The target is an AMMECR1 domain-containing protein from bacteria.

Target sequence: MEEEKRKKVLLELARKAIEKTLANNRLTITPLSEIIDIEKEKELAEILEEKKGVFVTLKKSGQVRGCIGTISKDEIWIQVQKYAVFSAFNDPRFPPVEKEELKDIKIEISVLDDPKDIKNIEEIELGKDGIIMEIGGKGGVLLPEVAVEYGVKTPQEFLEMLCRKIGIPNDSWKKAKIKKFRTEKITE

Starting minibinder sequence: DEAAVRAWLRRNGYINEDRRAKIEPVFGMDGEQFLVAFVYDADDTSERDPEKSFLFDADGNVLKKL

Backbone model:
Amino acid sequence: MEEEKRKKVLLELARKAIEKTLANNRLTITPLSEIIDIEKEKELAEILEEKKGVFVTLKKSGQVRGCIGTISKDEIWIQVQKYAVFSAFNDPRFPPVEKEELKDIKIEISVLDDPKDIKNIEEIELGKDGIIMEIGGKGGVLLPEVAVEYGVKTPQEFLEMLCRKIGIPNDSWKKAKIKKFRTEKITE
Amino acid sequence: DEAAVRAWLRRNGYINEDRRAKIEPVFGMDGEQFLVAFVYDADDTSERDPEKSFLFDADGNVLKKL
């Protein structure tokens, strides 16, 4: 099916972007036409060109090795490459990925559906919804799986976690703009 | 903020008659916000292969260059 091909192409593009950037020492994008025959696979090209936010998570031995993403929408075949590179080399929490590490890295891609405003925090479905918070020039995003990974029990706890992670008081969510979103998770 | 990032880019020659930048927020796993800047030739409409890219903290300080 075209969706299975789409997943394979996105993962291949992400990995190639890391490899090429290591080799070239600069962000290096592989054109979509080098991976698929666009004229023969127009439907596949269209679903690779949809405009959505993306996060790329790199894992090593089951642990996050880097994770950077955006909620801004652009064509996902480009987005996965940019944010694979940023997750590998530009996540300030981790040293840059080395060539010898690549064989031990697993790539996960989260493709974000359009965020929706919420009026009541009980609208947040733990494990299914990610959250976006914005207040006073500070902002943050948590992917849906973070709630499960950290054993979060309530939407309030999830919002408080985000407050702590971005360095603001736990009750700041009461004055914040809050949105929720769903993801399609694509794993190697 | 974005204004600080644009000022830094302009001062360092990455925004002028021949160069433009696309600046957008990006986020880490821990929820932190950063700003990314992608630098292109002024007439590059594709935005597929930036000349330079930078990561800034939320205050506009340069963290990384690629």

All structures and binding effects described here are predictions, obtained by evaluating modelled interfaces rather than by experiment.

## Variant 1: D30E + F34R

By the model, D30E + F34R is less likely to bind than the starting design, which serves as the first template. In a binder loop, D30 forms a salt bridge with target R93 and rests against K165, whereas the longer glutamate merely lies against R93. On the second strand, F34 covers target I68 and P92, but arginine only grazes P92. Binder E32 also loses its salt bridge to R93. Either substitution could be responsible, and neither is kept.

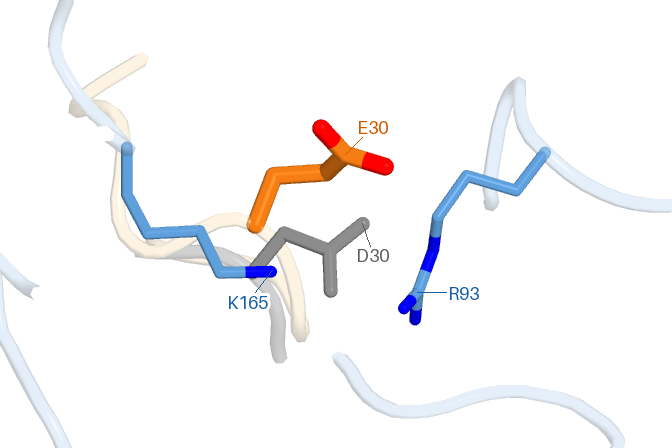
D30E beside target R93 and K165, with the old side chain in gray, the new one in orange and target residues in blue. Each close-up shows one of several predicted models, with close polar atoms joined by dashes; the description keeps to bonds found in a majority of the models.

## Variant 2: M29T + Q33H

The pair M29T + Q33H lowers the predicted likelihood of binding. Binder loop residue M29 contacts target V64 and C67 and makes a backbone hydrogen bond with C67. Threonine, shorter and branched near the backbone, retains only the packing against C67. On the second strand, histidine fails to reproduce the hydrogen bond from Q33 to the backbone of target G139. Both losses plausibly contribute, and the template is unchanged.

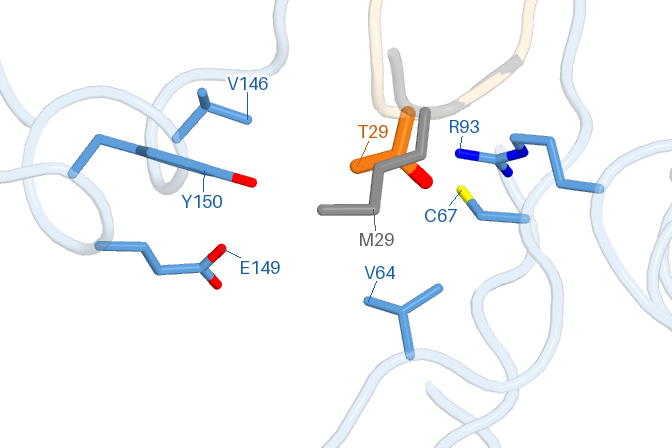
M29T with target V64, C67, V146 and E149.

## Variant 3: F34L + R48M

With F34L + R48M, the design is less likely to bind in the model. Leucine is hydrophobic like F34, yet it makes no stable contact where the ring met target I68 and P92. In the binder loop, methionine at position 48 keeps target W77 and exchanges I78 for I29. New hydrogen bonds from binder G31 and D49 apparently do not offset the losses, which extend to binder E32, Q33 and L55. The pair is discarded.

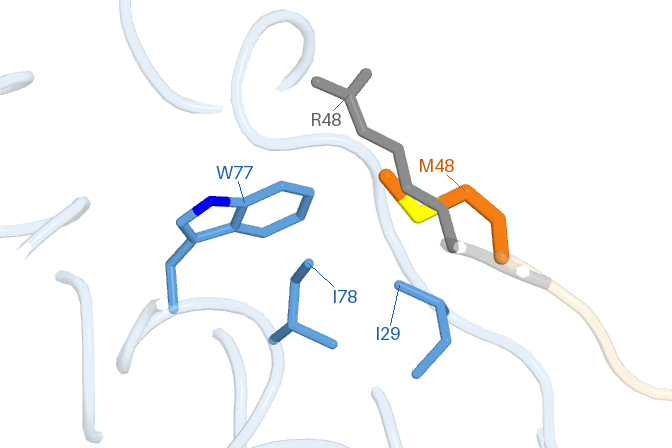
R48M near target I29, W77 and I78.

## Variant 4: D49N + P50A

The model finds D49N + P50A about as likely to bind as the template. In this binder loop, asparagine adds a hydrogen bond to the backbone of target I29, a residue that D49 scarcely reaches. Alanine preserves the backbone hydrogen bond to target R26 but gives up the proline's contact with L27. Gain and loss may cancel, or both may matter little. The template is retained.

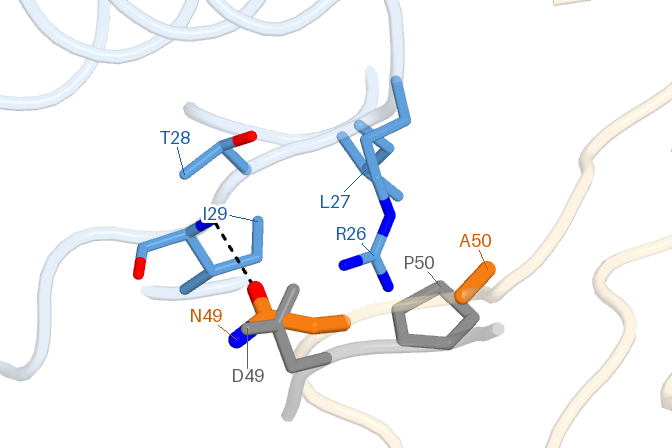
D49N + P50A alongside target R26, L27, T28 and I29.

## Variant 5: L66I

L66I alone makes binding less likely, according to the model. The terminal leucine, on the binder's fourth strand, nestles among target T21, R26, L27 and V85. Isoleucine leaves this group and meets F86 and N90 instead, while binder L55 shifts from F86 to N90. Because the side chains are isomers, the result suggests that this site is sensitive to shape as well as hydrophobicity. Leucine stays.

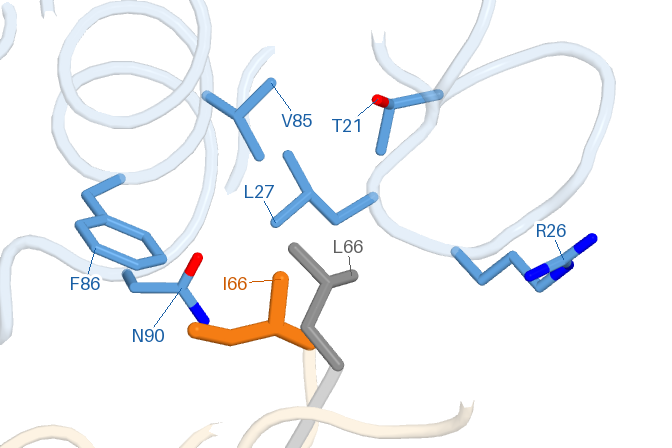
L66I among target T21, R26, L27, V85, F86 and N90.

## Variant 6: G31F + E51A

G31F + E51A is far less likely to bind, by the model, and is rejected. The binder can no longer be placed reliably, so only the original contacts offer an explanation. G31, on the second strand, lies close to target G140, V141, L142, L162 and I166, where a phenyl ring probably has no room. E51, on the third strand, only brushes target R26. Crowding at position 31 is the more plausible cause, although the substitutions are not separated.

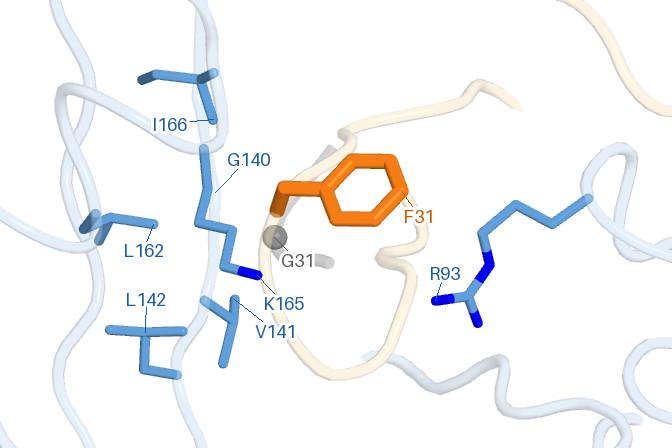
G31F with target G140, V141, L142, L162 and I166.

## Variant 7: V26N + E51D

For V26N + E51D, the predicted likelihood of binding falls sharply, and the model settles on no dependable arrangement of the complex. V26, on the binder's first strand, sits against target I68 and Y83, a largely nonpolar surface that would probably accommodate an amide poorly. E51D shortens a side chain with little target contact. Since position 51 also changes in the preceding variant, however, a role for it cannot be excluded. Neither substitution is adopted.

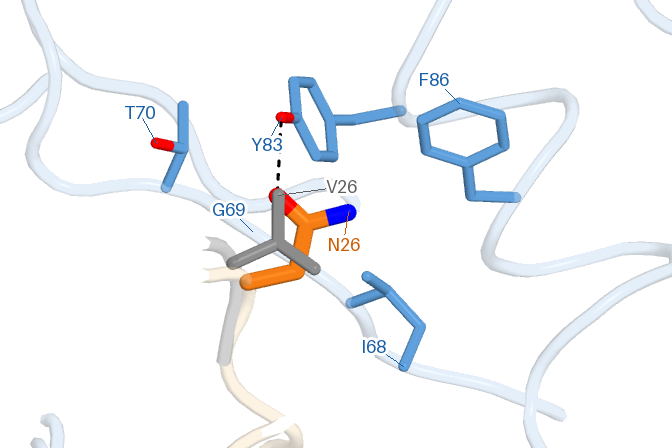
V26N near target I68, G69, T70, Y83 and F86.

## Variant 8: G28L + R48F

Combining G28L + R48F gives a design that the model considers less likely to bind. Leucine on the first strand reaches target R93, and the loop phenylalanine lies against target I29, P31 and W77. Elsewhere, binder E32 loses its salt bridge to target R93, Q33 its hydrogen bond to G139, and L55 its contact with F86. The added bulk may create local packing at the expense of the wider fit, and the template stands.

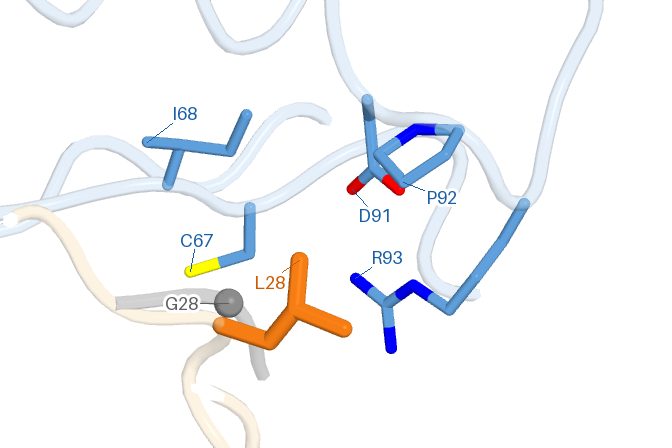
G28L beside target C67, I68, D91, P92 and R93.

## Variant 9: M29Y

M29Y is more likely to bind than the template, by the model. Tyrosine preserves the methionine's contacts with target V64 and C67, including the backbone hydrogen bond to C67. It also extends to target E145, V146 and E149 and hydrogen-bonds to E149. A ring with a polar tip appears well suited to a nonpolar patch bordered by acidic residues. With no other substitution present, the gain belongs to M29Y, which enters the template.

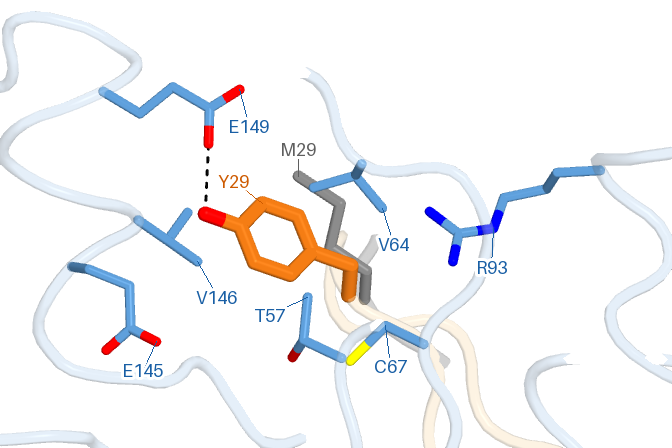
M29Y with target V64, C67, E145, V146 and E149.

## Variant 10: Y29H + L55I

Y29H + L55I leaves the modelled likelihood of binding essentially unchanged. Histidine loses target E145 but keeps the tyrosine's other contacts, including the hydrogen bond to E149, consistent with a preference for a ring that can donate such a bond. On the third strand, isoleucine retains target F86 and P92 and adds N90. Binder K64 also gains hydrogen bonds to the target backbone, without an overall benefit. The template keeps Y29 and L55.

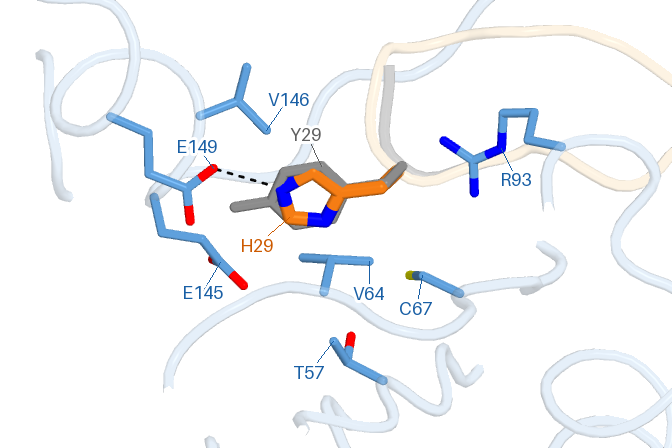
Y29H near target V64, C67, E145, V146 and E149.

## Variant 11: I15L + Q33S

In the model, I15L + Q33S is neither more nor less likely to bind. Binder loop position 15 has no persistent target contact with either side chain. Serine at position 33 loses the glutamine's hydrogen bond to the backbone of target G139, suggesting that this bond is dispensable here. The substitutions are not carried forward.

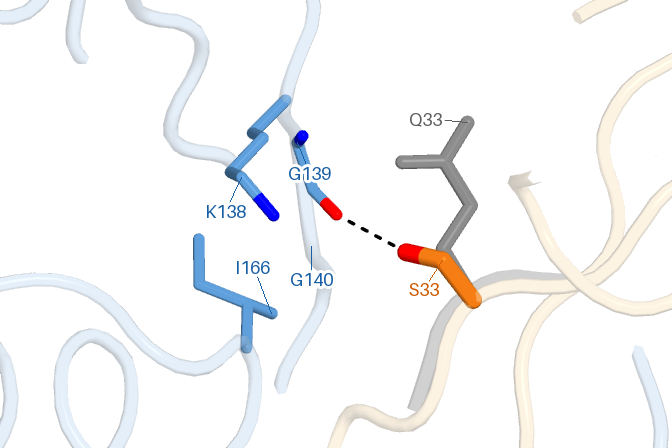
Q33S beside target K138, G139, G140 and I166.

## Variant 12: F34Y

F34Y makes no appreciable difference to the predicted chance of binding. Tyrosine lies against target I68 and P92 just as phenylalanine does, and its hydroxyl gains no target partner. Both aromatic residues thus hold contacts that arginine and leucine lose in earlier variants, which points to the ring as the useful feature. F34 remains in the template.

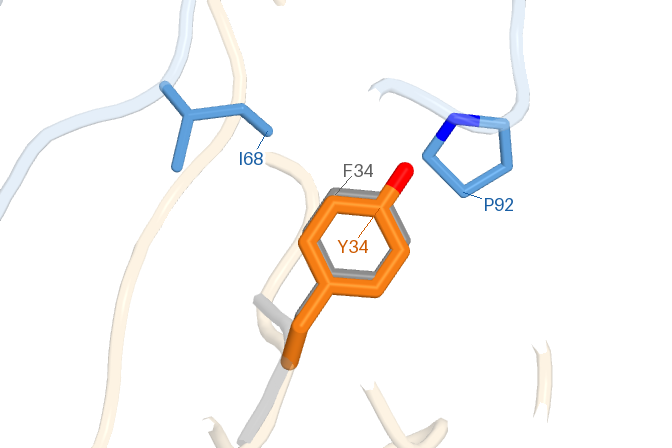
F34Y with target I68 and P92.

## Variant 13: D30L + K64V

Binding becomes far less likely with D30L + K64V, according to the model. In the current template, D30 forms a salt bridge with target R93, hydrogen-bonds to Y150 and touches K165. Leucine stays against Y150 and K165 but can make neither polar interaction. On the fourth strand, valine contacts target N90 as K64 does. Binder P25 also loses its hydrogen bond to target T70, and binder S53 and L55 leave target F86. This widespread disturbance cannot be assigned to one substitution, and both are dropped.

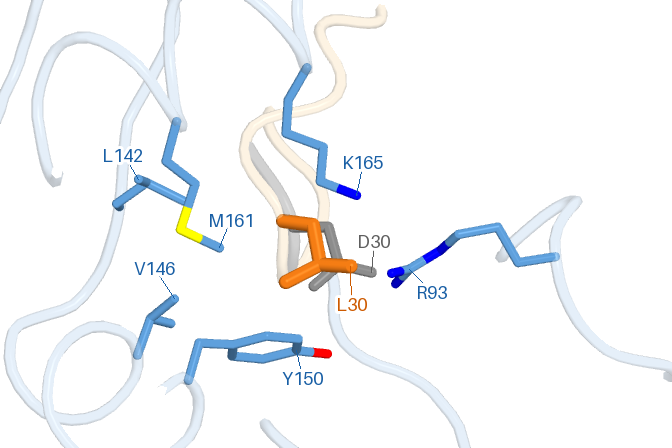
D30L among target R93, L142, Y150 and K165.

## Variant 14: Y29D

The model rates Y29D as less likely to bind. Aspartate maintains the interactions with target C67 and gains a salt bridge to R93, but abandons V64, E145, V146 and E149. Neighbouring binder D30 loses contact with target Y150 and K165. The new charge pair seems a poor replacement for the ring's packing and hydrogen bond, particularly near target glutamates, so tyrosine is retained.

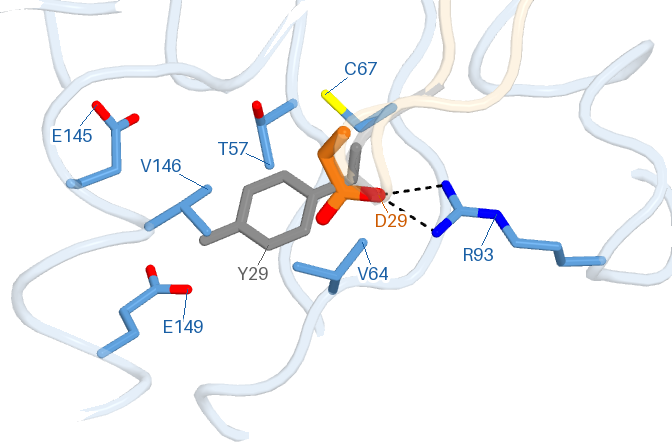
Y29D with target V64, C67, R93, V146 and E149.

## Variant 15: E32R + R48L

E32R + R48L raises the likelihood of binding in the model. On the second strand, arginine gives up the salt bridge from E32 to target R93 and only skims P92 and I166. In the loop, leucine contacts target I29, whereas R48 rests on W77. Binder G31 gains a backbone hydrogen bond with target V141, and binder D49 bonds to the backbone of I29.

These gains may reflect better seating, but they explain the result only partly: the same bonds appear with F34L + R48M, and binder D30 now loses its interactions with target R93, Y150 and K165. The salt bridges to R93 are evidently not essential to the prediction. Both substitutions join the template.

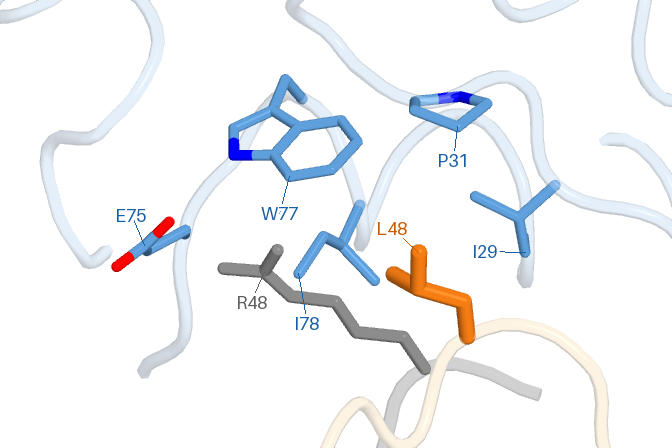
R48L near target I29, P31, E75, W77 and I78.

## Variant 16: V36A + K64R

With V36A + K64R, the design is more likely to bind, by the model. Alanine on the second strand still touches target F86. On the fourth strand, K64 lies against target N90 and P92; arginine keeps N90 and hydrogen-bonds to the backbone of F89, D91 and F94. Its guanidinium group can donate to several carbonyls at once, a plausible source of the gain, although V36A may contribute. Binder E24 gains a hydrogen bond to target Y83, while binder K22 loses both its salt bridge to target D74 and its proximity to the like-charged K82. Both substitutions are kept.

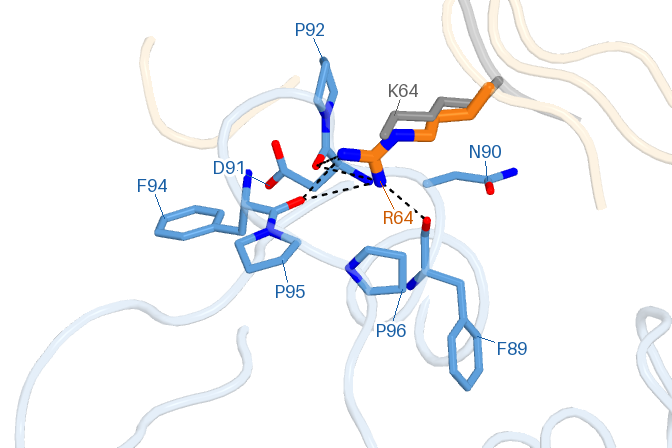
K64R beside target F89, N90, D91, P92 and F94.

## The final design and the target's preferences

The best design carries M29Y + E32R + V36A + R48L + K64R. By the model, it is far more likely to bind than the starting design, and its interface is predicted with confidence.

Final sequence: DEAAVRAWLRRNGYINEDRRAKIEPVFGYDGRQFLAAFVYDADDTSELDPEKSFLFDADGNVLRKL

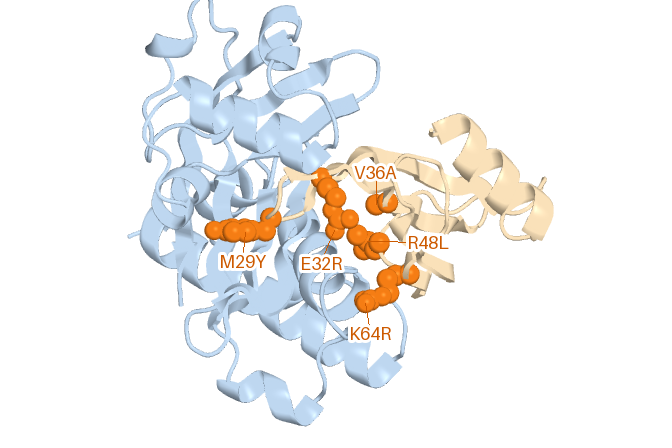
The final complex, with the target in pale blue, the binder in pale orange and side chains that differ from the start as orange spheres.

The predictions favor a binder anchored by backbone hydrogen bonds from its positions 25, 27, 29 and 31 to target T70, G69, C67 and V141. Nonpolar packing surrounds them: binder V26 meets target I68 and Y83, binder F27 meets F55 and I71, and an aromatic residue at position 34 covers P92. Binder positions 36, 38, 53 and 55 gather around target F86, with alanine sufficient at 36.

The clearest preference is at binder position 29, for a ring that can hydrogen-bond to target E149, such as tyrosine or apparently histidine. Arginine at 64, facing the target backbone, and leucine at 48, against target I29, are favored together with their partner substitutions, V36A and E32R respectively.

The predictions argue against aspartate at binder position 29 and isoleucine at 66. Paired substitutions also caution against threonine at 29, bulky replacements for G28 or G31, a polar residue at 26, a nonaromatic one at 34, and D30L + K64V. Overall, they favor preserving shape and backbone hydrogen bonding over any individual salt bridge.